Interviewer: What is the target, and where does the binder sit?

Designer: It is a MarR family winged helix-turn-helix transcriptional regulator from Alphaproteobacteria, possibly just one domain. A 69-residue minibinder lays two helices against a mostly helical site of hydrophobic patches and polar side chains. The structures are models, so every effect on binding is a prediction, not a measurement.

Interviewer: The target sequence is MAPAGLSVSQFSILSLLQAYQSLKITSLAEMLSMERTTLVRALKPLQAAGWIVAGRADSGRAFDVTLSPSGDAKVAEAIPLWKSAQDAFEREVGQDRAVRIRDEILELNLGG

The starting binder, our first parent sequence, is SEAEERLLERFKATHATIKAEYDRAVRLLEENPGSPELRRAADLAEVSQGSFMISFPEALQRIREAEAQ

Predicted structure:
Amino acid sequence: MAPAGLSVSQFSILSLLQAYQSLKITSLAEMLSMERTTLVRALKPLQAAGWIVAGRADSGRAFDVTLSPSGDAKVAEAIPLWKSAQDAFEREVGQDRAVRIRDEILELNLGG
Amino acid sequence: SEAEERLLERFKATHATIKAEYDRAVRLLEENPGSPELRRAADLAEVSQGSFMISFPEALQRIREAEAQ
Repeated sequence: MAPAGLSVSQFSILSLLQAYQSLKITSLAEMLSMERTTLVRALKPLQAAGWIVAGRADSGRAFDVTLSPSGDAKVAEAIPLWKSAQDAFEREVGQDRAVRIRDEILELNLGG
Repeated sequence: SEAEERLLERFKATHATIKAEYDRAVRLLEENPGSPELRRAADLAEVSQGSFMISFPEALQRIREAEAQ
């Protein structure tokens, strides 16, 4: 399934770019636990759709990837669709597993 | 900021676990592409990863707002 026409990898990339506005490819790969070649392949359709802009960093060989205005709009469209899929997920797997996933997110929020 | 760096570190650890579950589900489906059960498992793992990705920017924004005050 692909809510909003995005794979989970594509949604994850766009979500991180919304949060940070611009990231190097190496940083994206590290954050998403993706091999670099896999990430580059995932970026191509996003760039073709106009949702990201990839440019050369002035200081090196790493490219900065930036969320475009249309990419920002795509994330906003995608979020409620992914939440709707989450609701279906909770109905299928039961609340106990959904609670365990939510507890991991809660631990992330307990910072400091 | 230190709070943002700590959140990112916890994000990386949790995301790696969730992604590993998703990658495993996809691999099993590729070995049996006609299995409705494996397709459901892969879909559920995919949605689980997507749900986590919604929560991280929200947590980061809360830290940024607290630090801007």

Does substituting binder Thr14 to Asn give better affinity than the parent sequence has?

Designer: No, predicted affinity is about equal. Thr14 only grazes target Glu104, and Asn has no lasting contact, so little seems to be at stake. We keep Thr.

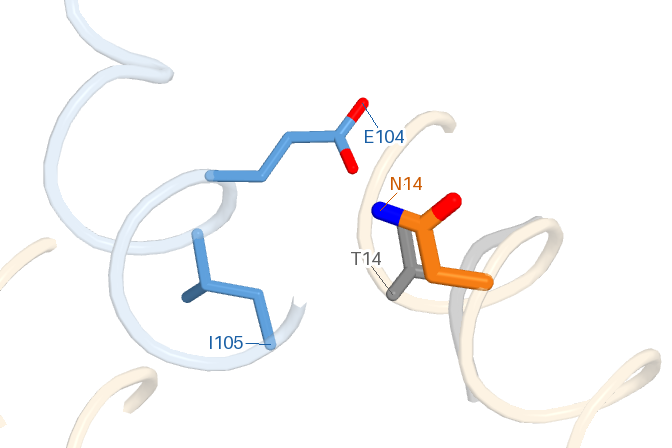
Thr14 to Asn near target Glu104 and Ile105, with the old side chain gray, the new one orange and target residues blue. Each close-up shows one of several predicted models, with close polar atoms joined by dashes; the text follows the consensus of the predictions, so the two can differ.

Interviewer: How does Arg10 to Asn, with Ala59 to Ile, rank against the parent sequence?

Designer: Below it in predicted binding, so both are dropped. Arg10 rests against target Leu108, a contact the shorter Asn loses. Position 59 makes no steady contact either way, though I can't assign the cost to one substitution.

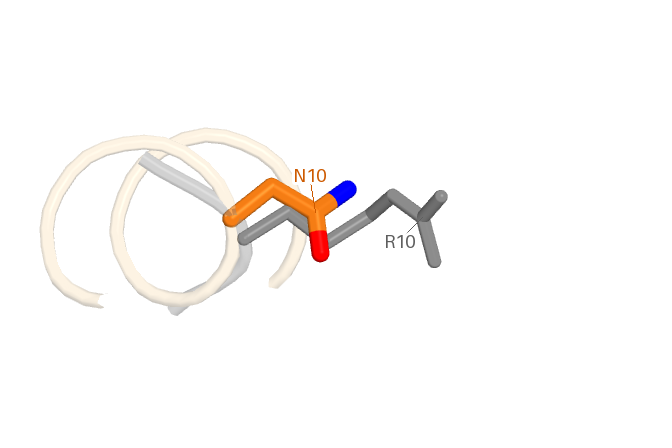
Arg10 to Asn, with the old binder laid onto the new pose and no target residue close enough to draw.

Interviewer: In which direction does Pro57 to Val push binding?

Designer: Upward in the prediction, and Val57 joins the parent sequence. Both residues touch target Ala19, so contacts don't explain the gain. Proline lacks a backbone amide hydrogen, and replacing it may let the second helix settle better.

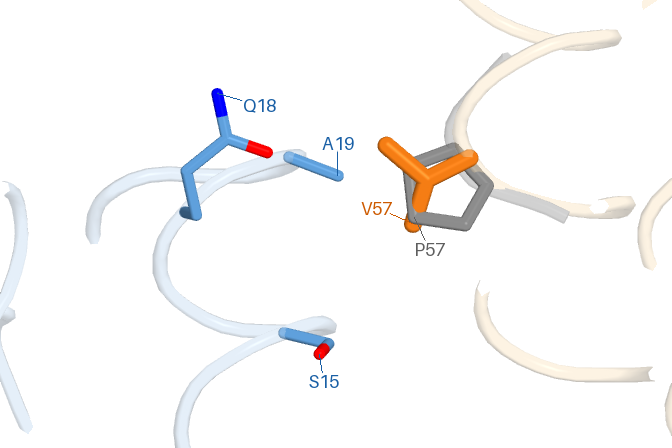
Pro57 to Val beside target Ser15, Gln18 and Ala19.

Interviewer: Does Leu44 to Phe, with Phe56 to Ile, improve affinity?

Designer: No, predicted affinity is far poorer, and neither stays. Phe44 keeps leucine's contacts with target Phe89 and Arg97 and adds Val93 and Ile101. But Ile56 loses the ring's hold on target Leu16 and Tyr20. I suspect that loss, although this step doesn't isolate it.

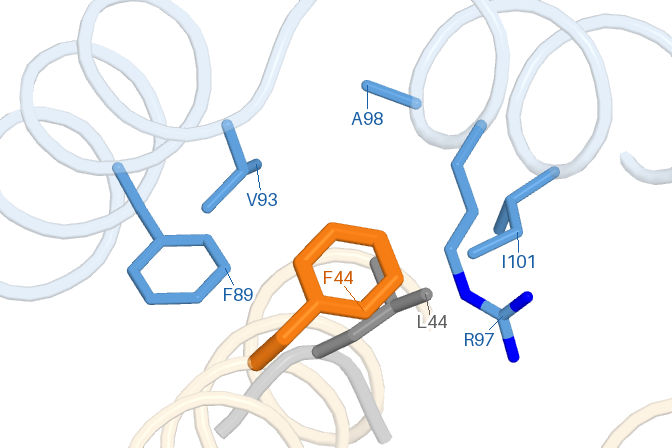
Leu44 to Phe among target Phe89, Val93, Arg97 and Ile101.

Interviewer: Where does Arg10 to Lys rank?

Designer: Level with the parent sequence in predicted binding, so Arg stays. Lysine is also long and positively charged, and it lies against target Leu108 as arginine does.

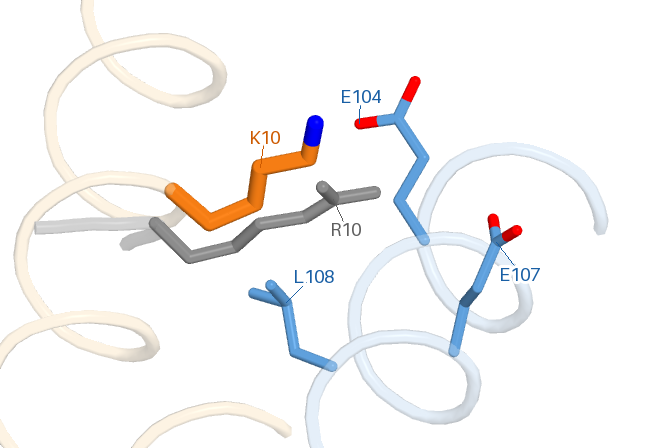
Arg10 to Lys near target Glu104, Glu107 and Leu108.

Interviewer: Which way does Met53 to Phe move binding?

Designer: Sharply downward in the model, so we keep Met. It nestles among target Phe11, Ser12, Ser15 and Leu16. The ring reaches target Leu32 but gives up Phe11 and Ser15, suggesting it is too bulky or rigid for this spot.

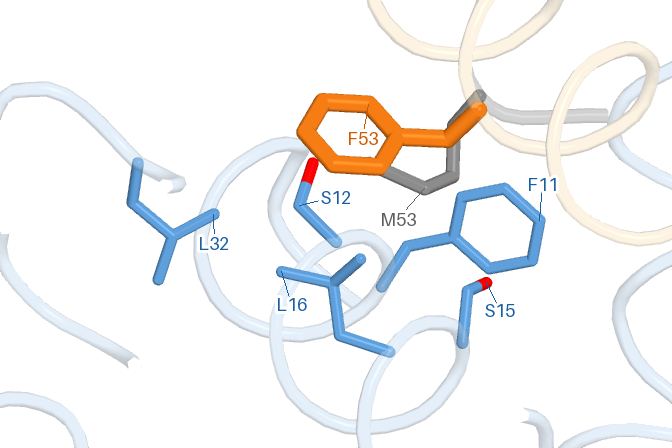
Met53 to Phe among target Phe11, Ser12, Ser15, Leu16 and Leu32.

Interviewer: Does Lys19 to Met give better affinity?

Designer: No, computed affinity is poorer, and Lys stays. In the first helix, it leans on target loop residue Ser33 and hydrogen-bonds to its backbone. Methionine's side chain cannot donate that bond and loses the contact, which probably explains the drop.

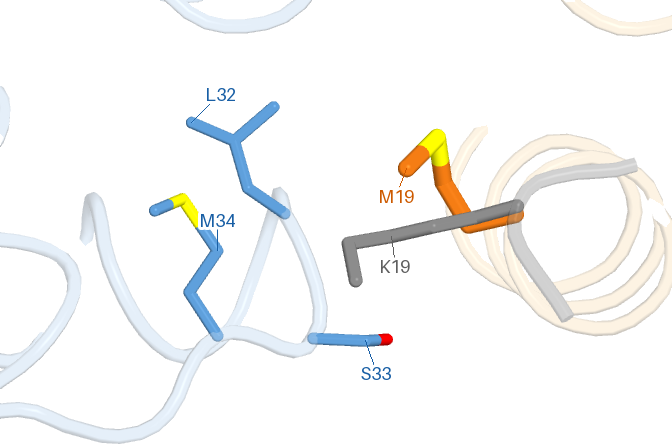
Lys19 to Met beside target Leu32, Ser33 and Met34.

Interviewer: How should Glu58 to Tyr be ranked?

Designer: About level in predicted binding, so the parent sequence stands. A salt bridge to target Lys83 disappears, while binder Tyr22 and Glu46 gain contacts with target Val8 and Trp82, respectively. The bridge may be worth little, or those gains may offset it.

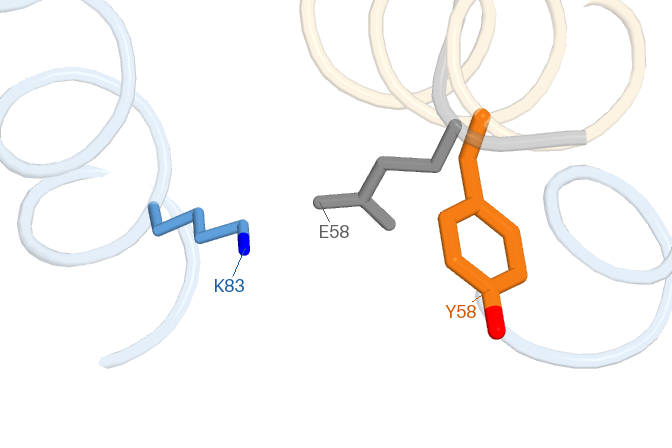
Glu58 to Tyr near target Lys83.

Interviewer: In which direction does Asp43 to Glu push binding?

Designer: Nowhere; predicted binding stays put, and we retain Asp. It touches target Phe89, whereas the longer Glu loses that contact and approaches the like charge of target Glu92. That looks unfavorable, yet no clear penalty appears.

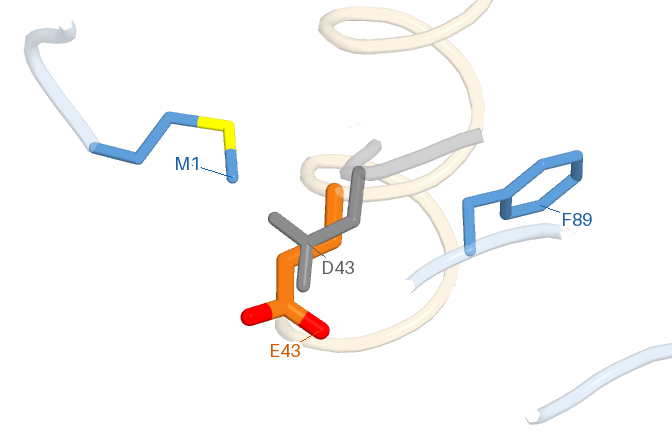
Asp43 to Glu near target Met1 and Phe89.

Interviewer: Does His15 to Lys improve affinity?

Designer: No, modeled affinity is poorer, so His stays. Both lie against target Leu32, though binder Met53 loses touch with target Ser15. A flat ring may fit there better than a flexible, charged chain, but the contacts don't settle it.

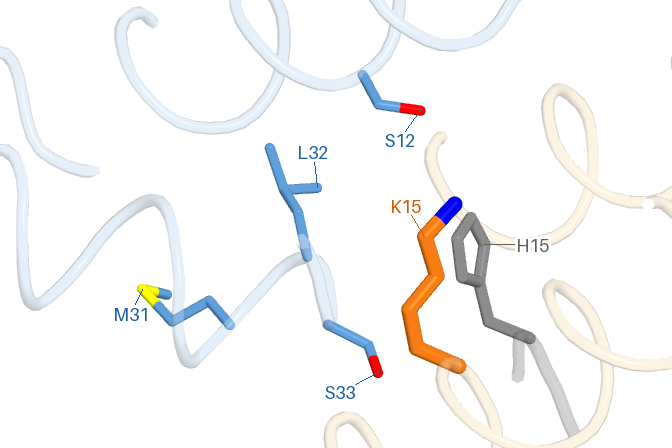
His15 to Lys near target Ser12, Met31, Leu32 and Ser33.

Interviewer: Where does Met53 to Ser rank?

Designer: Below the parent sequence in predicted binding, so it is set aside. Serine hydrogen-bonds to target Ser12 but gives up methionine's packing against target Phe11, Ser12, Ser15 and Leu16. A polar bond seems a poor trade for nonpolar surface here.

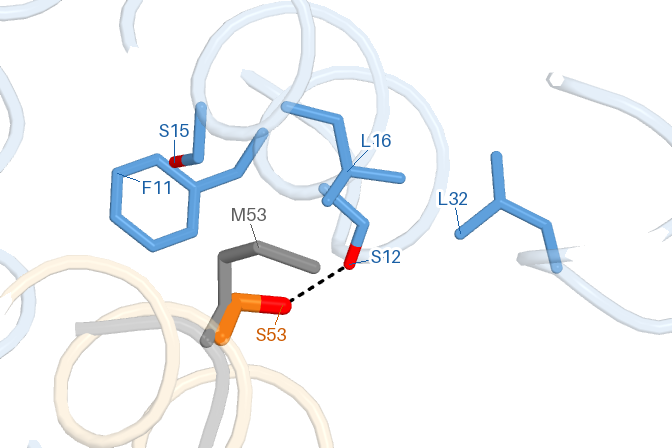
Met53 to Ser among target Phe11, Ser12, Ser15 and Leu16.

Interviewer: Which way does Leu44 to Arg move binding?

Designer: Upward, by prediction, and Arg44 enters the parent sequence. It keeps leucine's contact with target Phe89 but not Arg97. Elsewhere, binder Tyr22 meets target Val8, binder Glu46 meets target Trp82, and binder Ile63 meets target Asn109. Arginine's long stem and flat tip can suit an aromatic neighbor, though the gain may come from the wider rearrangement.

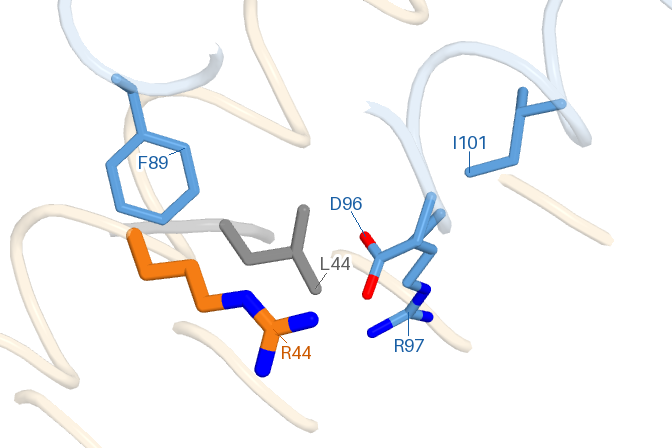
Leu44 to Arg near target Phe89, Asp96, Arg97 and Ile101.

Interviewer: Does Glu21 to Phe, with Glu46 to Ile, give better affinity?

Designer: No, predicted affinity is poorer, and both are discarded. Phe21 forfeits a salt bridge to target Arg97 and finds no new partner. Ile46 keeps target Val8 and Trp82 and adds Met1. The whole binder also shifts, so the cause is hard to place.

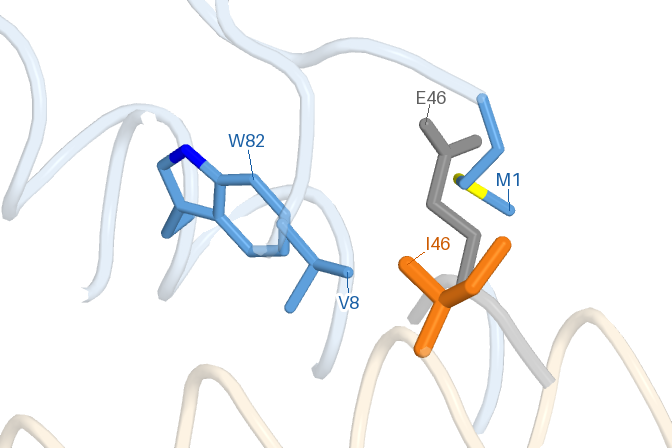
Glu46 to Ile beside target Met1, Val8 and Trp82.

Interviewer: How does Leu60 to Ile rank?

Designer: Level in predicted binding, so Leu remains. Leucine sits against target Tyr20, while isoleucine only brushes it. A snug fit here seems to matter little.

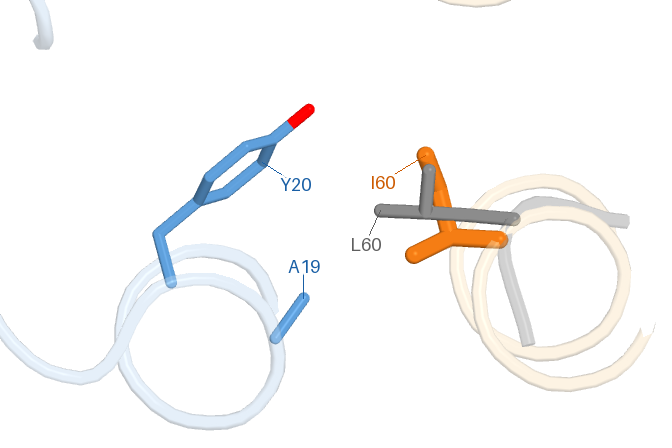
Leu60 to Ile near target Ala19 and Tyr20.

Interviewer: In which direction does Arg44 to Ala push binding?

Designer: Downward in the model, so Arg stays. Alanine still touches target Phe89, but the binder shifts, its Glu21 loses the bridge to target Arg97, and its Arg40 nears that same positive charge. Arg44 may help set how the binder sits.

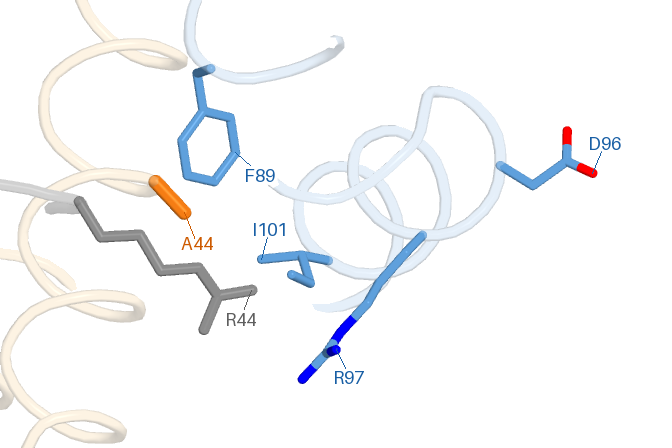
Arg44 to Ala near target Phe89, Asp96, Arg97 and Ile101.

Interviewer: Does Phe56 to Leu improve affinity?

Designer: No, predicted affinity is far poorer, and we keep Phe. The ring spans target Leu16 and Tyr20, whereas leucine just skims Leu16, and binder Val57 also loses target Ala19. With the earlier Ile56 variant, this suggests that hydrophobicity is insufficient without the ring's size and shape.

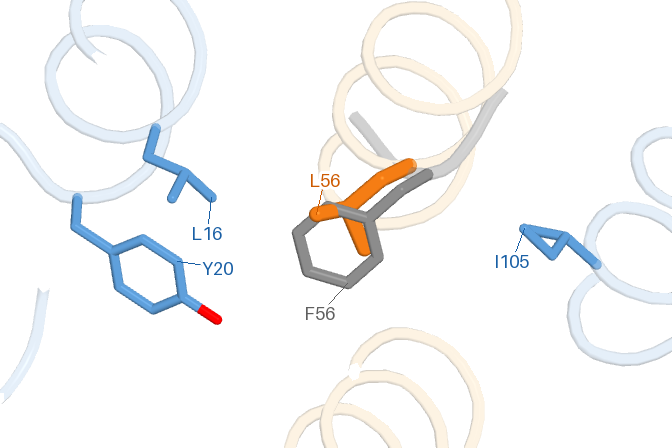
Phe56 to Leu near target Leu16, Tyr20 and Ile105.

Interviewer: Where does Thr17 to Gln, with Val47 to Trp, rank?

Designer: Below the parent sequence in predicted binding, so neither is kept. Position 17 has no steady partner before or after. Val47 fits against target Ala85, Gln86 and Phe89, and tryptophan loses Ala85. It may be too large, but the substitutions aren't separated.

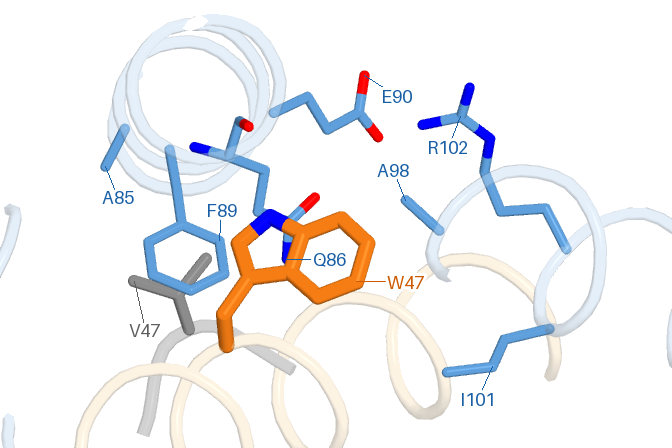
Val47 to Trp near target Ala85, Gln86 and Phe89.

Interviewer: Which way does Ala16 to Lys, with Met53 to Val, move binding?

Designer: Upward in the prediction, and both are carried forward. Position 16 only grazes target Ser33 either way. Val53 keeps target Ser12 but lets go of Ser15 and Leu16, so these contacts don't explain the gain. Valine may offer nonpolar surface without phenylalanine's bulk, but neither substitution can take the credit alone.

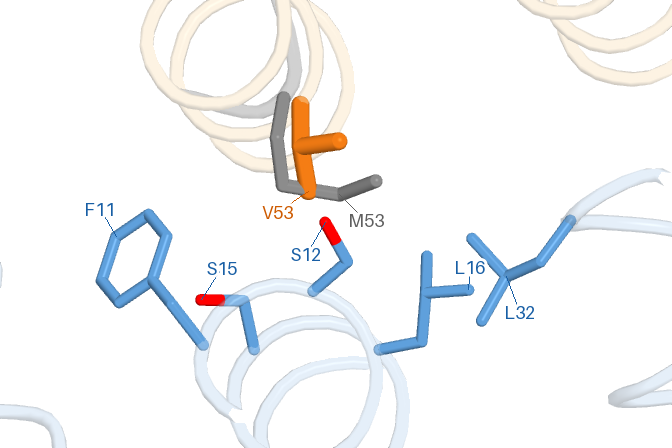
Met53 to Val near target Phe11, Ser12, Ser15 and Leu16.

Interviewer: Which design comes out best overall?

Designer: That one, combining Pro57 to Val, Leu44 to Arg, Ala16 to Lys and Met53 to Val. Its predicted binding is far better than the starting binder's, and its interface is modeled with confidence.

Its sequence is SEAEERLLERFKATHKTIKAEYDRAVRLLEENPGSPELRRAADRAEVSQGSFVISFVEALQRIREAEAQ

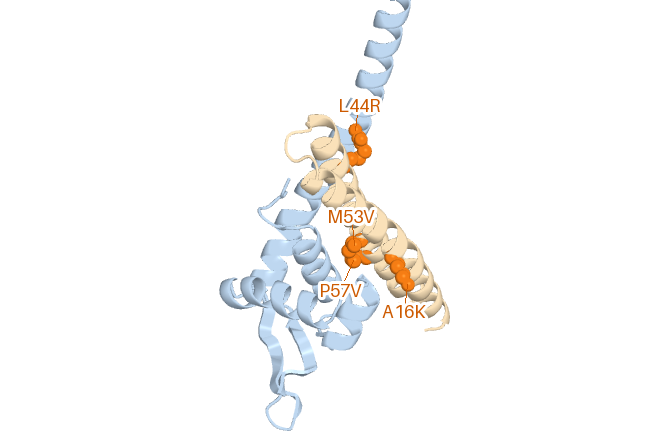
The final complex, with the target pale blue, the binder pale orange and side chains that differ from the start as orange spheres.

Interviewer: What does this target want from a binder?

Designer: The predictions most clearly favor an aromatic ring at binder position 56, against target Leu16 and Tyr20. Nearby they prefer Val to Pro at 57, and accept a compact nonpolar Val at 53, at least alongside Lys16. Against target Phe89, they favor Arg at binder position 44 over Leu or Ala, with Val47 as its neighbor. On the first helix, they favor His15 against target Leu32 and Lys19 reaching target Ser33.

Binder Ile54 against target Phe11 and Ile79, and binder Lys12 bridging to target Glu30, also contribute contacts, but remain untested. Binder positions 14, 43, 58 and 60 tolerate the substitutions tried. The predictions argue against Leu or Ile in place of the ring at 56, Phe or Ser at 53, Lys at 15, Met at 19 and, less certainly, Trp at 47.